# A Nanobody Interface with a Thioredoxin Domain

The target was a thioredoxin domain-containing protein from the Terrabacteria group.

Target sequence: MTEYPKKDFTTGRSIVLLYGGYQNNCNITLSMLYDIEKRHSNINFIKVNTSKYYKVKEKYQIHILPTILYFRDGNLIDKLKGPFNYHQIEQMIQRS

Starting nanobody, numbered sequentially along the chain: EVQLVESGGGLVQAGGSLRLSCVASGIDLSDESLAWYRQPPGNERDWVATIEGTTTDYADSVKGRFTVSRDNAKNTLYLQMNSLEPEDTATYYCWDVDEIIWGQGTLVTVSS

Folding the sequences together gives this model.
């Protein structure tokens, strides 16, 4: 996964993990997303440190971390609030 | 309304220099995290440089050749591009990282 802003999420399909603080960076969540990334080479997987880029939470009205945002061509099309499982993330990808 | 407007692109010979400008309206850039991206013809958009306060960071392909800076009095972000190569040919975009807004882009063409 790429750390924002070294990859933008305004083109193509992007899965964006919003995280912040140590408690919100569950190793299980990161491991799961790394595994899913390997199966979806046509999707950009991006992580955003919201302790640093806190306005990103405000822009998308995110109150719970971690949260996954799913973008298509710069449009937010789905959100998943943590905790997650593989099925929920894969289902989100397949539905769009 | 917030707008970012890039300018300063054009045709330049390899080894040449250009300075790109990005003028903001509707927002004060002095407190913002800002970036330059570029999109080569037929390719994906790539990150070029970031400026946060006085801290700068660069893509490896441009380190030592490009310099990002800002002039808060003019509300303007700059990208100084030196030792240009044909591989630097792209549309260059100014980006507010915090607000997630970008400009229309300015085309840079580097000929051999």
């Amino acid at each position: 996964m790429t750390e924002y802003p070294k990859k933008d999420f305004t083109t193509g399909r992007s899965i964006v993990l919003l995280y912040g603080g140590y408690q919100n960076n569950c190793n299980i969540t990161l491991s799961m997303l790394y595994d899913i990334e390997k199966r979806h080479s046509n999707i950009n997987f991006i992580k955003v440190n919201t302790s640093k880029y806190y306005k990103v939470k405000e822009k998308y009205q995110i109150h719970i971390l971690p949260t996954i945002l799913y973008f298509r061509d710069g449009n937010l099309i789905d959100k998943l609030k943590g905790p997650f499982n593989y099925h929920q993330i894969e289902q989100m990808i397949q539905r769009s | 309304e917030v707008q970012l407007v890039e300018s300063g692109g054009g045709l330049v010979q390899a080894g040449g220099s250009l300075r790109l400008s990005c003028v903001a309206s509707g927002i004060d850039l002095s407190d913002e995290s800002l970036a330059w991206y570029r999109q080569p013809p037929g390719n994906e958009r790539d990150w070029v440089a970031t400026i946060e306060g006085t801290t700068t960071d660069y893509a490896d392909s441009v380190k030592g050749r490009f310099t990002v800076s800002r002039d808060n009095a003019k509300n303007t972000l700059y990208l100084q591009m030196n030792s240009l190569e044909p591989e630097d040919t792209a549309t260059y975009y100014c980006w507010d990282v915090d607000e997630i807004i970008w400009g229309q882009g300015t085309l840079v063409t580097v000929s051999s």

Every structure and binding outcome here is a prediction from a modelled interface, not a measurement.

## CDR3 and the surface around the target's Phe9

Swapping in Ser33Asn/Ile100Ser gave a far weaker predicted binder than the starting design. The binder's Ser33 had only grazed the target's Tyr53, whereas Ile100 in CDR3 had nestled against the target's Phe9, Val56, Lys59 and Tyr60. The variant could not be placed reliably. Serine is too small and polar to cover such a surface, making it the likelier cause.

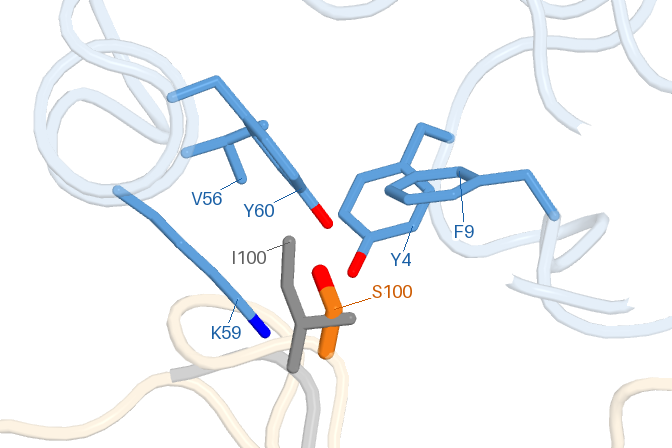
Ile100Ser near the target's Phe9, Val56, Lys59 and Tyr60, with the old side chain gray, the new one orange and target residues blue. Only one of the repeated predictions is pictured each time, with dashes for its possible hydrogen bonds; a bond that most other predictions lack is treated as absent in the text.

The modelled outcome of Glu32Val/Thr50Val/Asp57Tyr/Ile100Thr was a greatly destabilized complex, again without a dependable pose. Glu32 and Asp57 had formed salt bridges with the target's Lys55 and Lys6, and Thr50 had brushed its Pro5. The design removed both charges and made position 100 more polar, so no single mutation could be blamed.

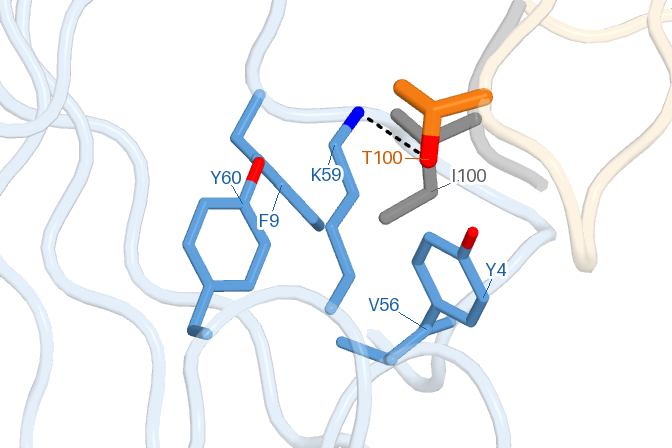
Ile100Thr beside the target's Phe9, Val56, Lys59 and Tyr60.

The Asp98Gln/Ile100Leu form was predicted to grip the target about as tightly as the starting design. Asp98 had made little contact, while Gln98 hydrogen-bonded to the backbone of the target's Lys52, Tyr54 and Lys55. Leu100 kept isoleucine's partners. The binder's Trp95 shifted from the target's Asp8 and Thr10 to Tyr4, and its Arg45 lost a hydrogen bond to Thr10. Gains and losses may have cancelled, and the starting design remained the current lead.

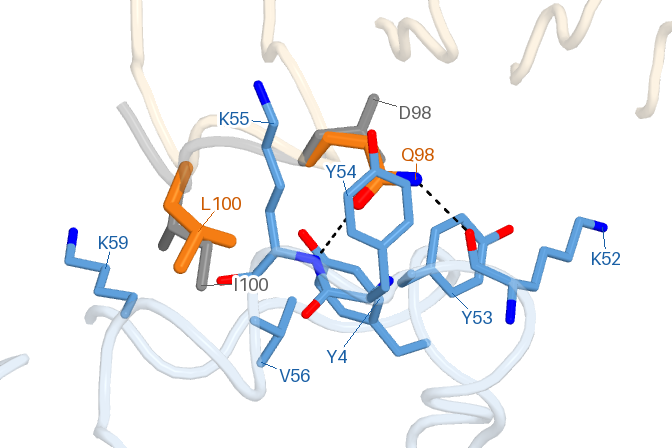
Asp98Gln/Ile100Leu with the target's Lys52, Tyr53, Tyr54, Lys55, Val56 and Lys59.

Glu32Asp/Ser33Asn/Val97Ile/Glu99Leu likely made a tighter binder than the current lead, and all four mutations were carried forward. Asp32 kept the salt bridge to the target's Lys55, and Asn33 now rested against its Tyr53. Ile97 offered a larger side chain to valine's partners, the target's Tyr4, Pro5 and Tyr53. Leu99 gave up a salt bridge to Lys55 but retained the backbone hydrogen bond to the target's Lys59. Fuller packing around Tyr53 was a plausible source of the gain.

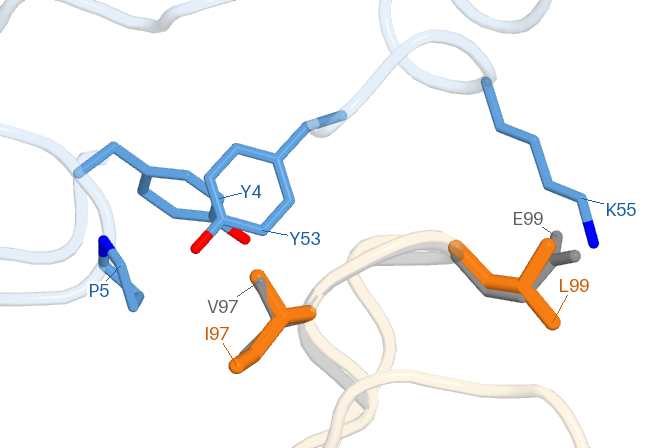
Val97Ile/Glu99Leu with the target's Tyr4, Pro5, Tyr53 and Lys55.

In this model, Ile100Leu alone appeared to leave the binder much worse at binding. Leucine exchanged contact with the target's Val56 for Tyr4, and the binder's framework Arg45 lost its salt bridge to the target's Asp8. Isoleucine branches closer to the backbone and may have fitted better, although the earlier tolerance of Leu100 alongside Gln98 suggested that context mattered.

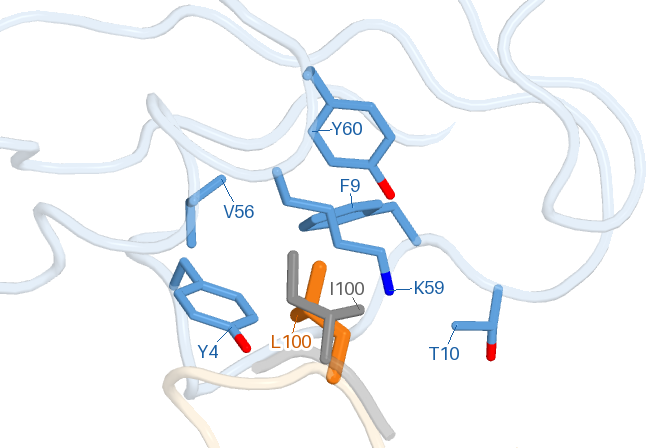
Ile100Leu among the target's Tyr4, Phe9, Val56, Lys59 and Tyr60.

## CDR1, CDR2 and CDR3 along the target's tyrosines and lysines

With Asn33Thr/Leu99Gln swapped in, predicted binding ended up far weaker, and no trustworthy pose emerged. Asn33 had lain against the target's Tyr53, and Leu99 had bonded to its Lys59 through the backbone, which glutamine could in principle also do. The contacts did not explain so large a loss.

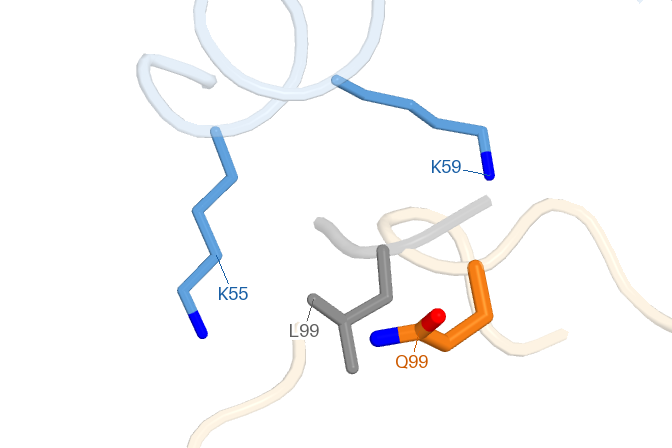
Leu99Gln near the target's Lys55 and Lys59.

Asn33Lys/Trp95Arg/Asp98Tyr/Ile100Leu was computed to destabilize the complex severely. Lys33 hydrogen-bonded to the target's Tyr53 but brought a like charge close to its Lys52. Arg95 replaced tryptophan's packing with polar bonds to the target's Tyr4 and Asp8. Tyr98 met the target's Lys52 and Tyr53, while Leu100 lost its Phe9 and Tyr60. The binder's Arg45 and Glu52 also lost their salt bridges. The new polar contacts apparently could not offset the repulsion and disrupted packing.

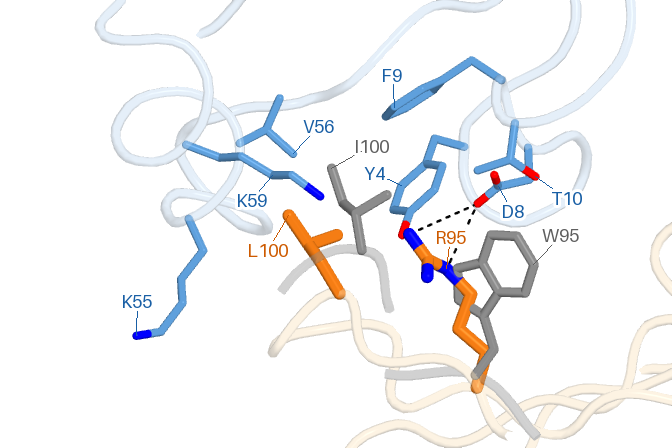
Trp95Arg/Ile100Leu with the target's Tyr4, Asp8, Phe9, Lys55, Val56 and Lys59.

The Thr50Asn/Glu52Pro/Ile97Leu/Ile100Ala form had a far looser predicted grip, and its position on the target was uncertain. Proline removed the bonds from the binder's Glu52 to the target's Lys52 and Tyr53 and may have strained CDR2. Alanine stripped away most of the side chain that had covered the target's Phe9. These changes could have masked any effect of Asn50 or Leu97.

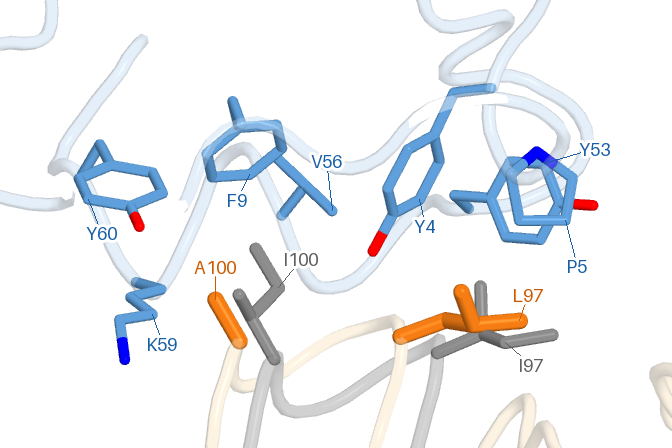
Ile97Leu/Ile100Ala with the target's Tyr4, Pro5, Phe9, Tyr53, Val56 and Tyr60.

Asp57Tyr/Trp95Asn/Asp98Leu/Ile100Trp likely made a much looser binder, which the model could not seat with confidence. It removed the acid paired with the target's Lys6 and the ring lying against its Asp8 and Thr10. Tryptophan may also have been too bulky for position 100, but the four effects could not be separated.

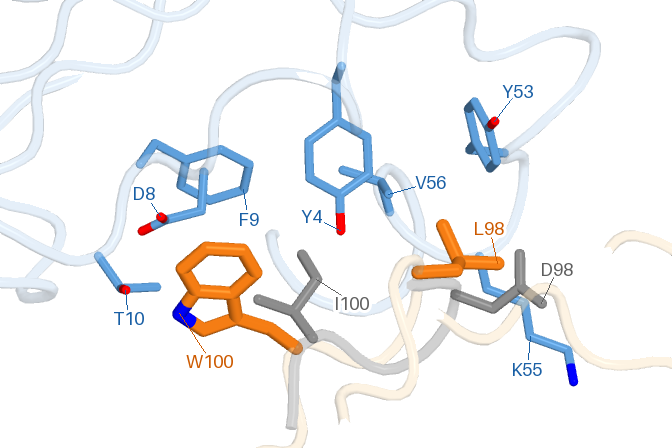
Asp98Leu/Ile100Trp, laid onto the earlier design's pose, near the target's Tyr4, Phe9, Tyr53, Lys55 and Val56.

In the model, Ile97Val/Leu99Lys appeared to worsen binding. Val97 still reached the target's Tyr4, Pro5 and Tyr53, though with less nonpolar bulk. Lys99 kept the backbone bond to the target's Lys59 but placed a positive charge beside its Lys55. Thinner packing and repulsion could each have contributed.

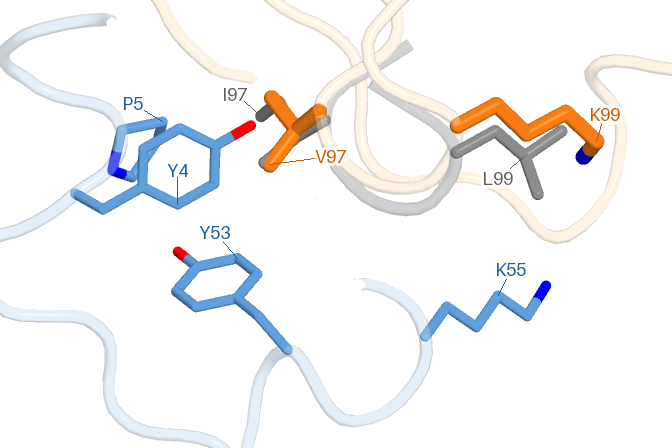
Ile97Val/Leu99Lys with the target's Tyr4, Pro5, Tyr53 and Lys55.

Swapping in Asn33Asp/Asp57Gln produced a weaker predicted binder. Asp33 only skimmed the target's Lys52 and Tyr53, giving up asparagine's packing without forming a salt bridge. Neutral Gln57 lost the ion pair with the target's Lys6. An acid near a lysine thus did not guarantee a pairing.

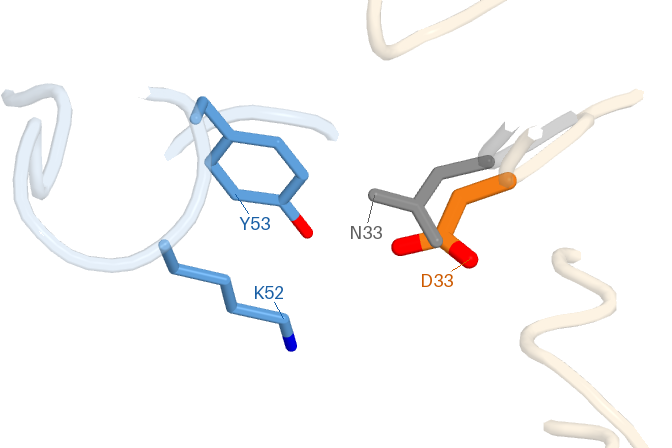
Asn33Asp beside the target's Lys52 and Tyr53.

The computed outcome of Leu99Ile/Ile100Leu was a less stable complex. Ile99 leaned on the target's Lys55, and the backbone bond to its Lys59 passed from binder position 99 to 100. Leu100 kept isoleucine's partners and added the target's Tyr4. Exchanging the two isomers may have shifted the loop unfavorably, though the contacts offered no clear explanation.

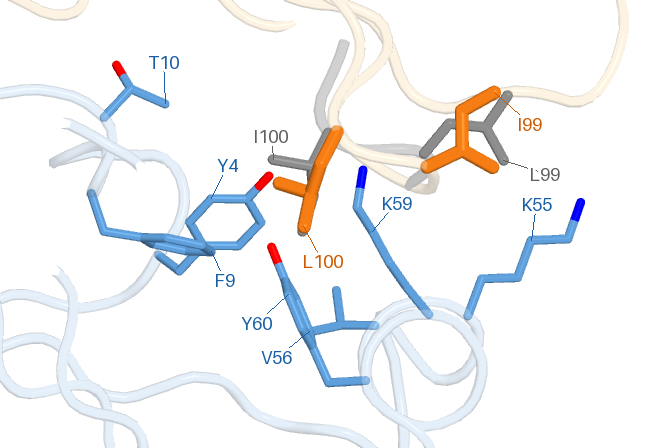
Leu99Ile/Ile100Leu with the target's Tyr4, Phe9, Lys55, Val56, Lys59 and Tyr60.

## The surface around the target's Pro5

The Glu52Ser/Ile97Leu form was predicted to grip more tightly and became the current lead. Ser52 surrendered glutamate's salt bridge to the target's Lys52 and hydrogen bond to its Tyr53. Leu97 preserved the backbone bond to the target's Tyr4 and the packing against Tyr4, Pro5 and Tyr53. The binder's framework Tyr37 and Trp47 both settled against Pro5, and its Asp98 against the target's Lys55. This snugger fit plausibly outweighed the lost polar bonds, though neither mutation could be credited alone.

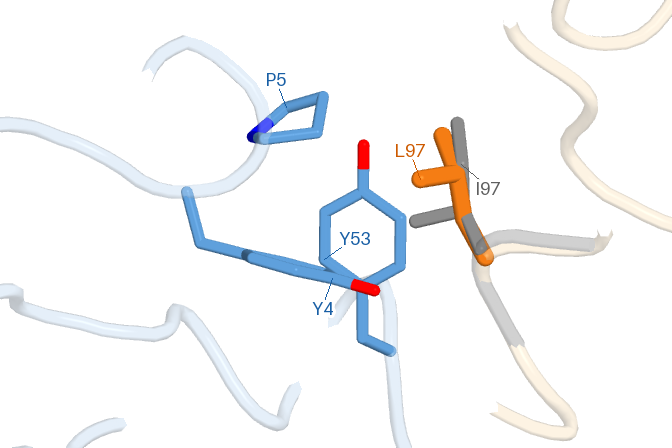
Ile97Leu against the target's Tyr4, Pro5 and Tyr53.

Leu97Val likely made the binder looser than the current lead. Valine kept the same target partners, but the binder's Tyr37 no longer pressed against the target's Pro5. This single mutation suggested that the extra reach of leucine helped fill the site.

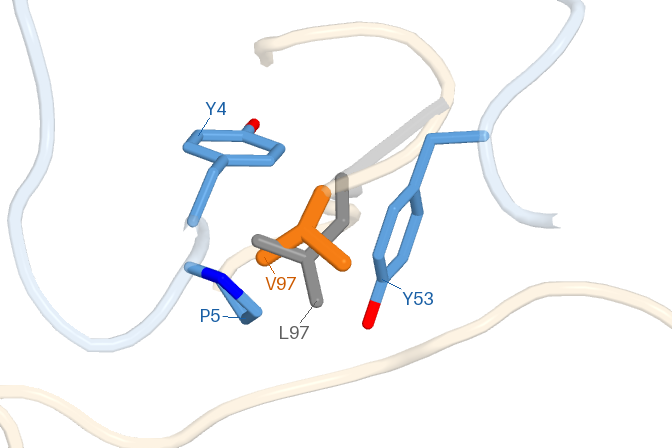
Leu97Val against the target's Tyr4, Pro5 and Tyr53.

In this model, Thr50Leu/Ser52Gly appeared to leave binding far worse. Leu50 pressed against the target's Pro5, which threonine had only brushed, while the binder's Tyr37 and Trp47 both lost their packing there. Gly52 lost serine's faint contact with the target's Lys52. Leucine may have crowded out the aromatic rings, and glycine may have loosened CDR2.

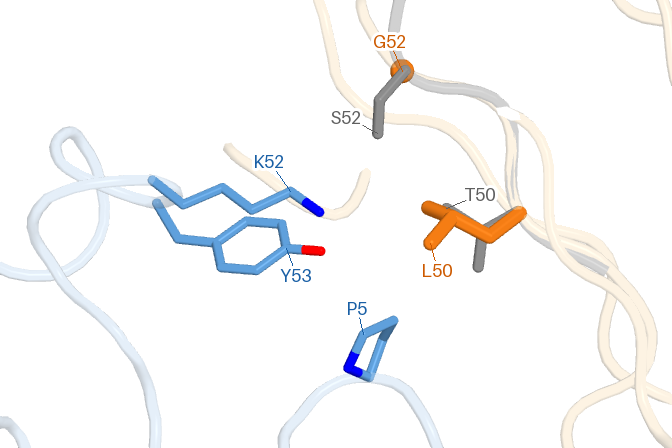
Thr50Leu/Ser52Gly near the target's Pro5, Lys52 and Tyr53.

## CDR3 between the target's Lys55 and Thr10

With Leu99Asp/Ile100Leu swapped in, the binder ended up weaker in the prediction. Asp99 formed a salt bridge with the target's Lys55 but lost the backbone bond to its Lys59, and Leu100 no longer reached its Val56. The added ion pair apparently did not compensate for the altered fit.

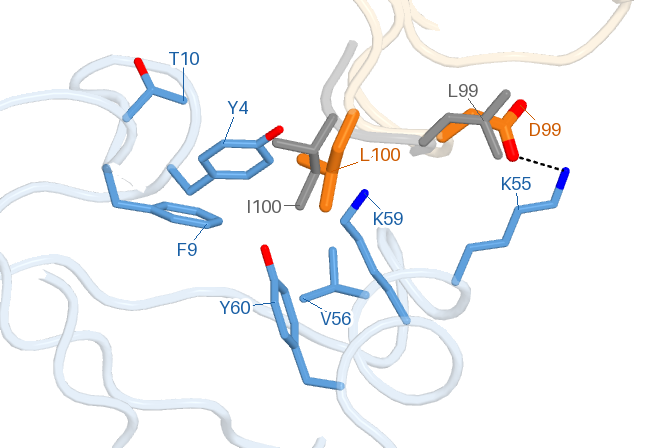
Leu99Asp/Ile100Leu with the target's Phe9, Lys55, Val56, Lys59 and Tyr60.

Ile100Tyr was predicted to destabilize the complex greatly. Tyrosine gained the target's Tyr4 and Thr10 as neighbors and hydrogen-bonded to its Lys59 and the backbone of Phe9, but lost contact with its Val56 and Tyr60. The long, flat ring probably could not fill the space as compact isoleucine had.

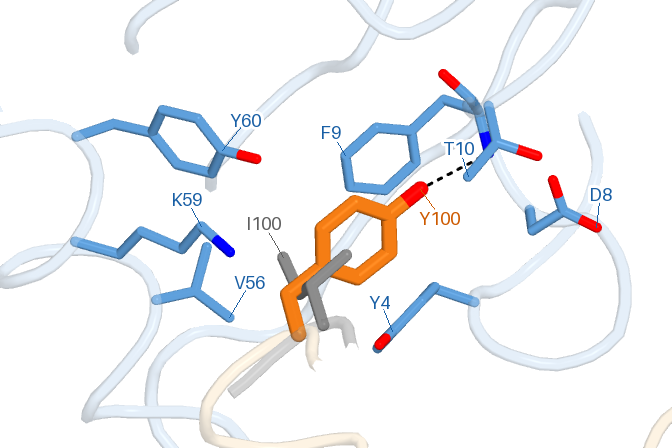
Ile100Tyr among the target's Tyr4, Phe9, Thr10, Val56, Lys59 and Tyr60.

The Trp95Phe form gripped the target more tightly in the model and was kept. Tryptophan had lain against the target's Asp8 and Thr10, whereas phenylalanine met Tyr4 and Thr10. The binder's framework Trp102 gained contact with Asp8 and a hydrogen bond to Thr10. Its Arg45 lost its bonds to both, and its Tyr37 lost packing against the target's Pro5. The smaller ring may have let Trp102 settle closer, outweighing those losses.

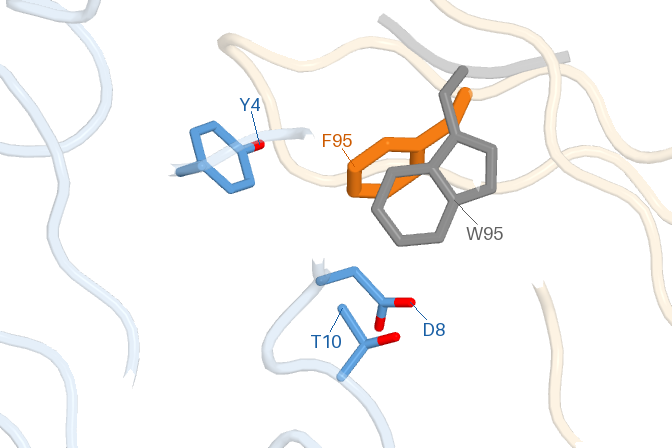
Trp95Phe with the target's Tyr4, Asp8 and Thr10.

## The interface as a whole

The best design overall carried Glu32Asp/Ser33Asn/Glu52Ser/Trp95Phe/Val97Leu/Glu99Leu. It had a confidently modelled interface and was predicted to bind far better than the starting nanobody.

Final sequence: EVQLVESGGGLVQAGGSLRLSCVASGIDLSDDNLAWYRQPPGNERDWVATISGTTTDYADSVKGRFTVSRDNAKNTLYLQMNSLEPEDTATYYCFDLDLIIWGQGTLVTVSS

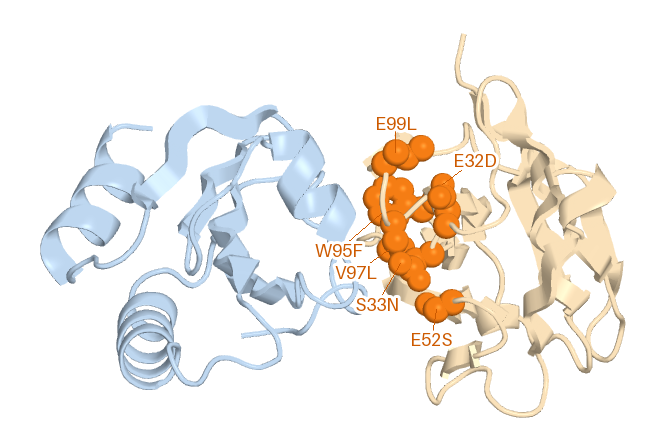
The final complex, with the target pale blue, the binder pale orange and side chains that differ from the start as orange spheres.

The predictions favored closely fitted nonpolar side chains in CDR3. Binder position 100 preferred isoleucine against the target's Phe9 and Lys59, and no design that replaced it improved. Position 97 favored leucine over valine against the target's Tyr4, Pro5 and Tyr53, and position 95 favored phenylalanine over tryptophan beside its Tyr4 and Thr10. The backbones of binder residues 97 and 99 supplied hydrogen bonds to the target's Tyr4 and Lys59.

Around this core, the favored design used framework Tyr37, Trp47 and Trp102 to cover the target's Pro5, Lys6, Asp8 and Thr10. It kept Asp32 and Glu44 opposite the target's Lys55 and Lys7, and Asn33 against its Tyr53. Leu99 and Ser52 completed the set, although these and the CDR1 mutations were never tested singly.

The predictions argued against small, polar or aromatic residues at binder position 100 and, less directly, against bulk at 50 and positive charges at 33 or 99 near the target's lysines. Each improvement gave up a salt bridge, so on this target the models appeared to favor good shape fit over additional ion pairs.